Client: A tyrosine sits in a loop at this binding site, between two isoleucines. The target is a Campylobacter 3-hydroxyacyl-CoA dehydrogenase NAD-binding domain-containing protein, possibly just one domain of it.

Its sequence is: MKEINIIDFGLMGKQISALFYLLGYEIGVYNKSKLNIYEFEKQIKLLQRKIDFSNFNAGKINIYQHIEDLKNSLTIESLNEYLNLKKEIMQILRDNNNIVFSNSSSLSMDDLNCDFIHFFNTIYIKLIELCDSNLERFTPLKDLKKLGFHIICSKGNRGALANLLLFNEISSFF

The starting minibinder, 77 residues long, is: VSQETSDNMLGAIRDGLTMNPNPTDGELEEVVVFAVGAFRVMGKSADDLRAYVREVLKNDPDTRRRALRILEEVLRR

Backbone model:
């Protein structure tokens, strides 16, 4: 069974977890608090309303309350935490031989020393951004393409489109 | 923004507008908000986006009307 870890179970983390669960992955979810299974099931139903998963069998979910238990796996980081805490968590994940992709704001990516992936409102927009150098390292890419995801390849190690959309949104606000 | 990036953003917007046969106004608004930002990043006008919405939804006049109304509301913000 294909494996992936998601940290944590915030707004984006729930959606990403539901997506890979429906793609047939064994998912490891880190969440500091006890996970609410009803919220996860709700996200599954929402995603099934939008995307046809008929060619896939559902996966499995494992819940971890200690980040140190996540080992030897591809990991998507989607924490809404302070930069210093993210750095500490990233180092623990790397020390445990995880391949880490961050869904964080690309403005902080140089400080995180990890690969970049950005999901753009995953329920309504089937679009992700990856850096060119990471296309082969992000092994679930083929499964996302089967679901009709559009893939944007950026140069370097940070999301150029994510930054442009963020700057555009800020400019419109002022 | 490369042509490939523009094509992928346009494709994602098209899919978002048509993927659900009976979308809620909230679902349409999420796609329209993204589309406004994407067209600005591509250097395209609001009229270009209006035309794109009309073309994408040419066979679904009820959704088209709702999407265009939401677009005008978003553009006024």
């Amino acid at each position: 069974m294909k494996e992936i870890n998601i940290i944590d179970f915030g707004l984006m983390g729930k959606q990403i977890s539901a997506l890979f669960y429906l793609l047939g992955y064994e998912i490891g979810v880190y969440n500091k608090s006890k996970l609410n299974i009803y919220e996860f099931e709700k996200q599954i139903k929402l995603l099934q309303r939008k995307i046809d998963f008929s060619n896939f069998n559902a996966g499995k979910i494992n819940i971890y309350q200690h980040i140190e238990d996540l080992k030897n796996s591809l990991t998507i980081e989607s924490l809404n935490e302070y930069l210093n805490l993210k750095k500490e968590i990233m180092q623990i994940l790397r020390d445990n031989n995880n391949i880490v992709f961050s869904n964080s704001s690309s403005l902080s990516m140089d400080d995180l020393n990890c690969d970049f992936i950005h999901f753009f409102n995953t329920i309504y927009i089937k679009l992700i951004e990856l850096c060119d150098s990471n296309l082969e390292r992000f092994t679930p890419l083929k499964d996302l393409k089967k679901l009709g995801f559009h893939i944007i390849c950026s140069k370097g190690n940070r999301g150029a489109l994510a930054n442009l959309l963020l700057f555009n949104e800020i400019s419109s606000f002022f | 923004v490369s042509q490939e990036t523009s094509d992928n953003m346009l494709g994602a917007i098209r899919d978002g507008l048509t993927m659900n046969p009976n979308p809620t106004d909230g679902e349409l608004e999420e796609v329209v908000v993204f589309a406004v930002g994407a067209f600005r990043v591509m250097g395209k006008s609001a009229d270009d986006l209006r035309a794109y919405v009309r073309e994408v939804l040419k066979n679904d006049p009820d959704t088209r009307r709702r999407a265009l109304r939401i677009l005008e509301e978003v553009l006024r913000r």

Consultant: That tyrosine is the target's Y124. Every structure and verdict on binding here is a prediction from a modeled interface, with nothing measured.

Client: Each mutant builds on the best design so far. The binder's G16, in helix 1, only grazes target Y124. Is G16Q likely to harm binding?

Consultant: Yes, it is likely very harmful. The mutant has no reliable placement on the target. Perhaps there is too little room here for a side chain.

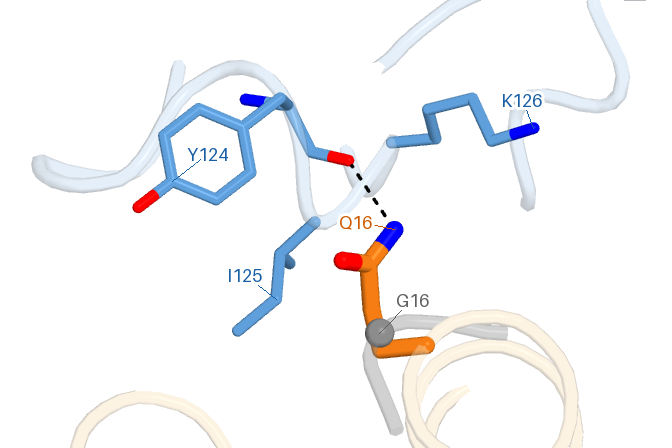
G16Q near target Y124, I125 and K126, with the old side chain gray, the new one orange and target residues blue. The close-ups each come from a single predicted structure, whose polar contacts are dashed; only those that persist from model to model count as bonds in the text.

Client: The binder's F34, in helix 2, rests against target F120, I125 and L127. Does F34P tend to improve or spoil binding?

Consultant: It is predicted to spoil it. Of those partners, proline keeps only I125. It probably covers the hydrophobic patch poorly and, lacking a backbone NH, may also distort the helix.

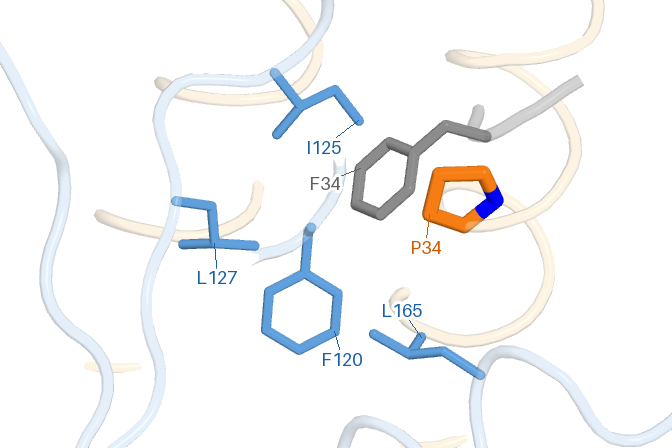
F34P beside target F120, I125, L127 and L165.

Client: The binder's E27 forms salt bridges with target R49 and K50, and both it and E30 touch target Y124. Binder R40 hydrogen-bonds to target S172. Say what E27D, E30D and R40L together do to the interaction.

Consultant: They loosen it in the model. D27 keeps both bridges, but D30 hardly reaches target Y124 and L40 has no steady partner. Those losses may matter, though no single change can be blamed.

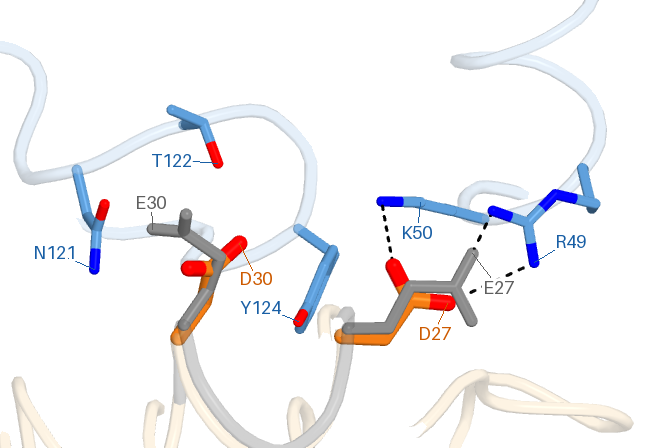
E27D and E30D with target R49, K50, N121 and Y124.

Client: In helix 1, the binder's A12 nestles against target L127 and H150. After A12G, how well does it bind?

Consultant: Probably less well than before. Glycine only skims target I125 and H150, and binder E27 and E30 lose their packing against target Y124. The methyl group may both fill a small space and steady the helix.

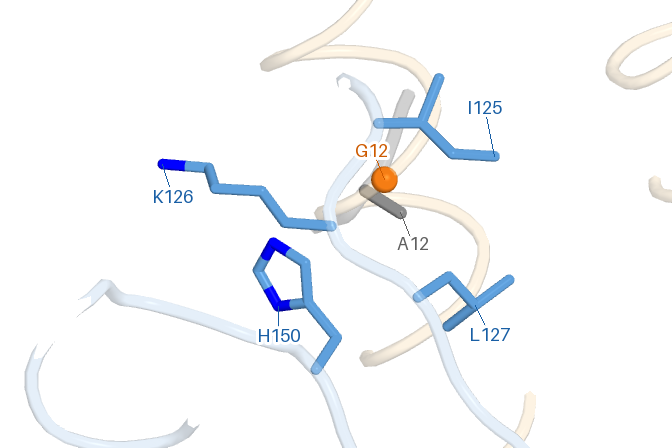
A12G facing target I125, K126, L127 and H150.

Client: The binder's loop residue N20 brushes target R49 and K50. Its E30 meets target Y124, F34 the hydrophobic patch, and V41 target L164 and L165. Are N20L, E30M, F34L and V41A together likely to be harmful?

Consultant: Yes, the predicted harm is large, and no convincing complex emerges. Shrinking two hydrophobic side chains could be responsible, but the four effects cannot be separated.

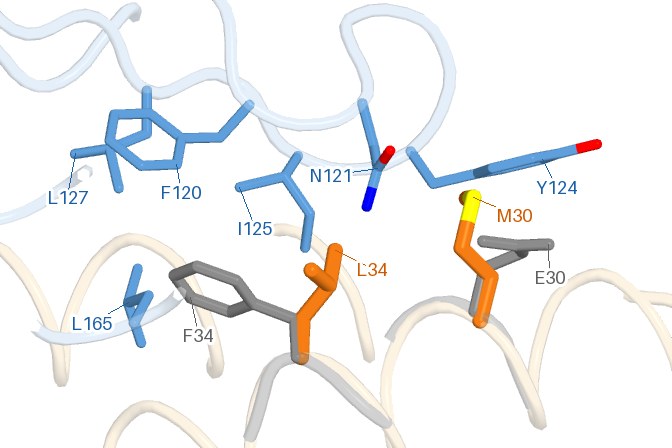
F34L and E30M, laid onto the earlier design's pose, near target F120, Y124, I125 and L127.

Client: With the binder's E30 lying against target Y124, would E30Q alone improve or spoil binding?

Consultant: It is expected to improve it, making this the best design so far. Q30 still lies against Y124, so the contacts don't explain the gain. A neutral amide may be easier to bury partly than a carboxylate of similar length.

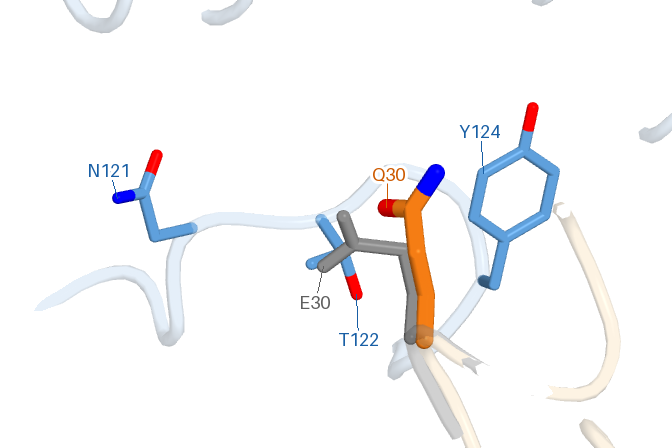
E30Q beside target N121, T122 and Y124.

Client: What does Q30W, replacing that glutamine next to target Y124, do to the interaction?

Consultant: It loosens the predicted interaction, so Q30 stays. Tryptophan touches target N121 and I170 as well as Y124, yet the broader contact doesn't help. Its bulk may fit this loop awkwardly.

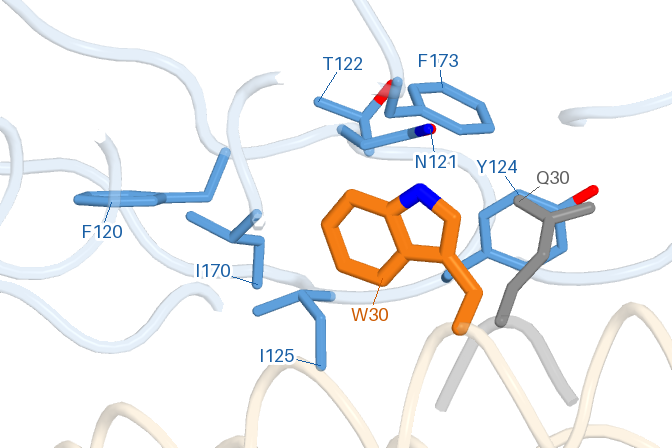
Q30W among target residues including N121, Y124 and I170.

Client: The binder's M19 leans on target K50 and Y124. In helix 2, its G37 grazes target L165, and R40 now only skims target N168 and S172. How well does it bind after M19D, G37K and R40K?

Consultant: Probably about as well as before, so the changes are not adopted. D19 forms a salt bridge with target K126, K37 forms one with target E169, and K40 touches target N168. The new pairs may only repay the lost methionine packing and the cost of stripping water from charges.

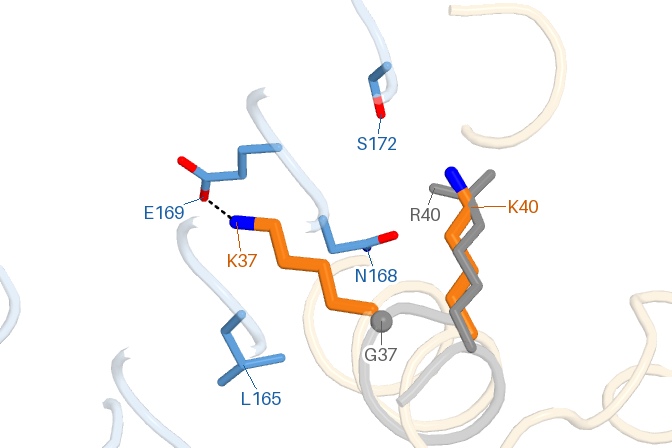
R40K and G37K with target L165, N168, E169 and S172.

Client: The binder's N20 still scarcely reaches target R49 and K50. Is N20F likely to hurt?

Consultant: Yes, it is likely harmful in this design. The ring does settle against both residues, so the contacts leave the decline unexplained.

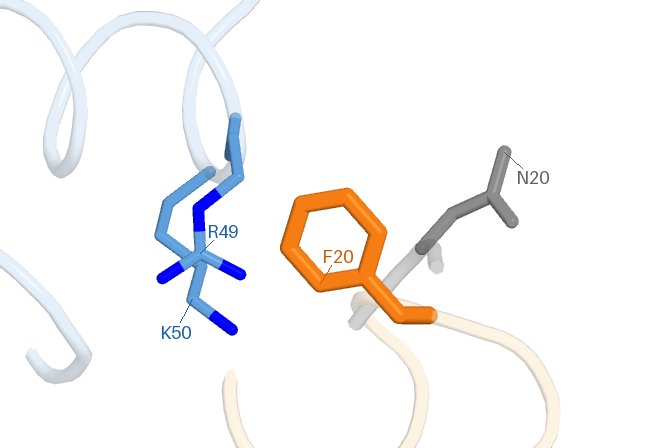
N20F beside target R49 and K50.

Client: The binder's T5 touches target I152, while N8 meets target H150 and hydrogen-bonds to the I151 backbone. Its E27 engages target K50 and Y124, and V31 touches target I125. Do T5N, N8R, E27Y and V31I improve or spoil binding?

Consultant: They are predicted to spoil it badly, leaving no dependable bound arrangement. Removing the acid beside target K50 or crowding the area around H150 might contribute, but neither is isolated.

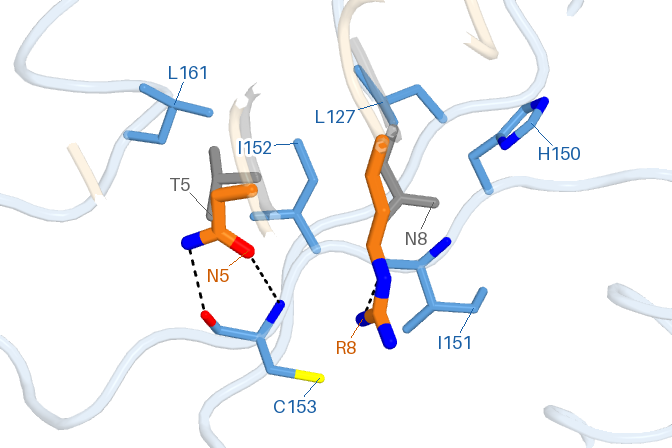
N8R and T5N near target H150, I151, I152 and L161.

Client: The binder's G16 lies near target Y124, and the backbone of its loop residue P21 hydrogen-bonds to target K50. Its V31 and F34 cover the patch around target I125. Say what G16L, P21Y, V31I and F34I do.

Consultant: They greatly loosen the modeled interaction, and the binder's position becomes uncertain. Other replacements of G16 and F34 are unfavorable alone, so both are suspects, without proof from this combination.

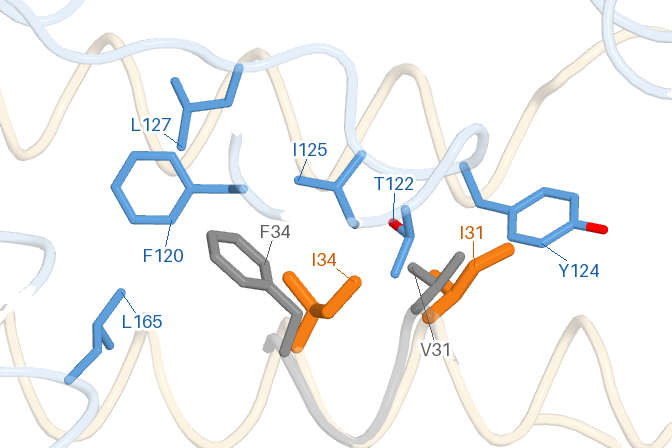
F34I and V31I, superimposed on the earlier design's pose, with target F120, I125, L127 and L165.

Client: How well does the binder do after M19D alone, which replaces the methionine against target K50 and Y124?

Consultant: It probably binds about as well as before, and the E30Q mutant remains the best design so far. Aspartate exchanges that packing for a salt bridge with target K126, apparently an even trade.

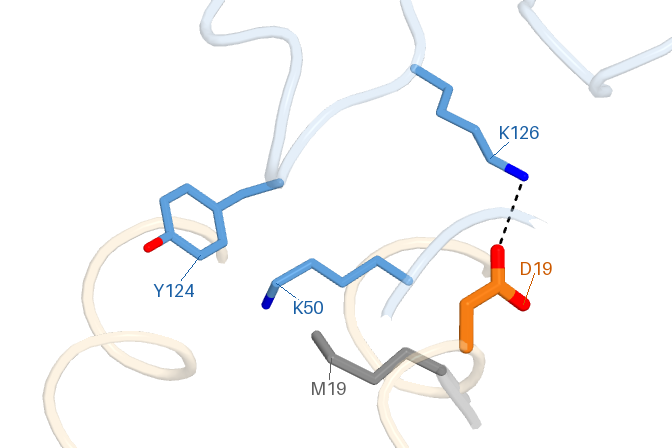
M19D with target K50, Y124 and K126.

Client: Take M19D, G37K and R40K again, plus E27D, which shortens the binder's acid touching target K50 and Y124. Is that likely to be harmful?

Consultant: No, it is likely beneficial, and all four join Q30 in the best design so far. D27 keeps those contacts and adds a hydrogen bond to target Y124, while the other three repeat their earlier contacts. Since that trio is neutral, E27D seems to make the difference here, perhaps by placing its carboxylate better. It also appears in the unfavorable mutant with E30D and R40L, so it may not help everywhere.

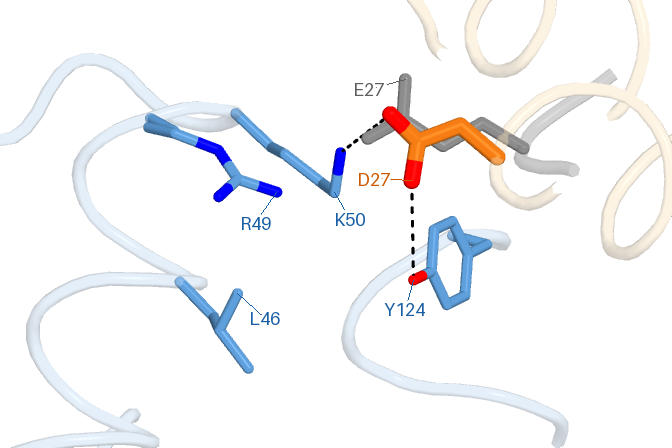
E27D beside target L46, R49, K50 and Y124.

Client: The binder's T5 still meets target I152, N8 meets target H150 and I151, and N20 grazes target K50. Do T5V, N8H and N20F tend to improve or spoil binding?

Consultant: They improve predicted binding, and all three are carried forward. V5 reaches target I152 and L161, H8 hydrogen-bonds to target H150 and touches I152, and F20 lies across target R49, K50 and Y124. Binder D27 switches its bridge from target K50 to R49, and binder A12 loses its packing. Better coverage around target I152 may help. N20F alone is unfavorable in an earlier design, so it cannot simply take the credit.

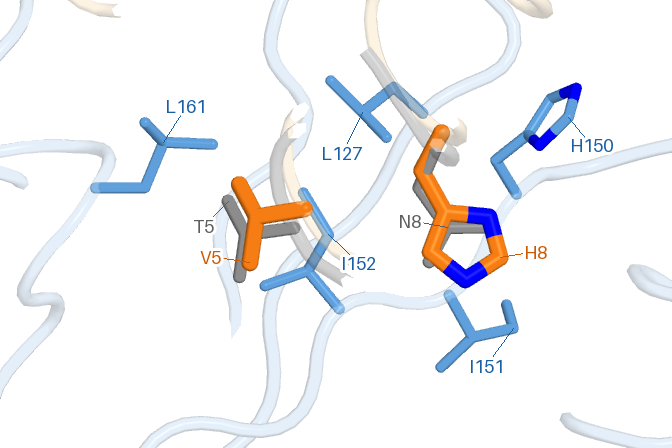
N8H and T5V facing target H150, I151, I152 and L161.

Client: The binder's A12 now only brushes target L127, H150 and nearby residues. Its D27 holds target R49 and Y124, F34 covers the hydrophobic patch, and A46 in helix 3 touches target F174. What do A12V, D27T, F34Y and A46P do to the interaction?

Consultant: They are expected to loosen it sharply, with no trustworthy bound structure. Crowding, a lost charge, a buried hydroxyl and a proline in a helix are all plausible causes.

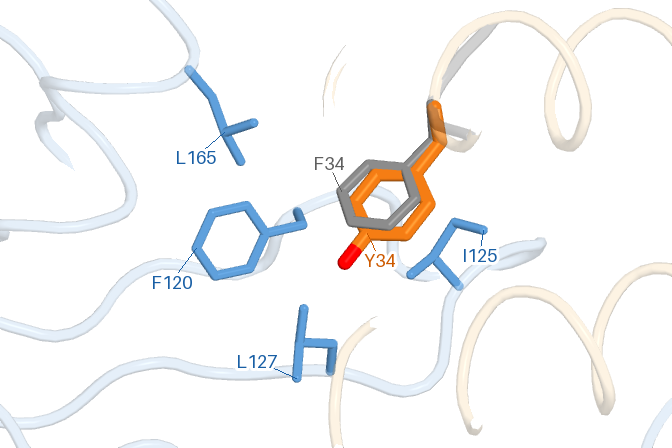
F34Y, placed on the earlier design's pose, near target F120, I125, L127 and L165.

Client: The binder's D15 skims target K126, G148 and H150, and F20 covers target R49, K50 and Y124. Its V36 touches target F174, and K37 pairs with target E169. After D15A, F20K, V36W and K37E, how well does it bind?

Consultant: Probably far less well. K20 brings a positive charge close to target R49 and K50, E37 loses the bridge to target E169, and A15 and W36 find no stable partner. Binder D27 also loses its bridge to target R49. Mismatched charges probably contribute, though each change's share is unknown.

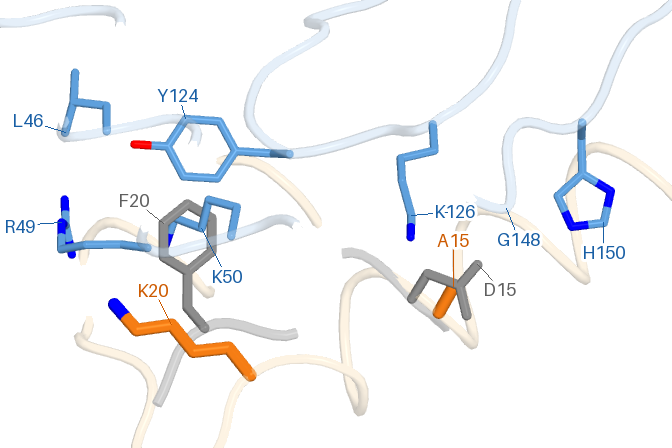
F20K and D15A with target R49, K50, Y124, K126 and H150.

Client: Which design comes out best overall?

Consultant: The one carrying T5V, N8H, M19D, N20F, E27D, E30Q, G37K and R40K. It is predicted to bind far better than the start, with a confidently modeled interface.

Its sequence is: VSQEVSDHMLGAIRDGLTDFPNPTDGDLEQVVVFAVKAFKVMGKSADDLRAYVREVLKNDPDTRRRALRILEEVLRR

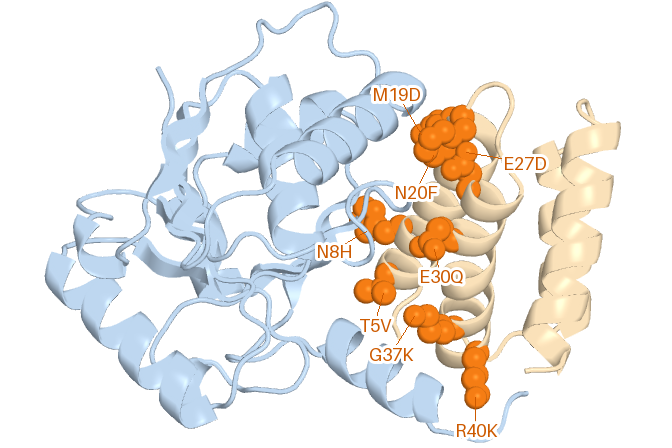
The whole final complex, with the target pale blue, the binder pale orange and side chains that differ from the start as orange spheres.

Client: What does this target want from a binder?

Consultant: The predictions favor hydrophobic cover: binder F34 on target F120, I125 and L127, with V31 alongside. The binder's V5, M9 and V41 cover target I152, L161, L164 and L165, while its V36, A46 and L75 gather around target F174.

Around target Y124, they favor a short acid at binder position 27 and glutamine at 30, which in the final model also hydrogen-bonds to target N121. Binder D19 faces target K50 and K126, K37 faces target E169, and K40 meets target N168, though that trio brings no predicted gain by itself. Binder H8 against target H150 and binder F20 over target R49 and K50 are supported only in combination with V5.

The predictions argue against glutamine for the binder's G16, glycine for A12, proline for F34 and tryptophan at 30. Less directly, they discourage other replacements of F34 and charges facing their like. Added contacts alone do not ensure better predicted binding.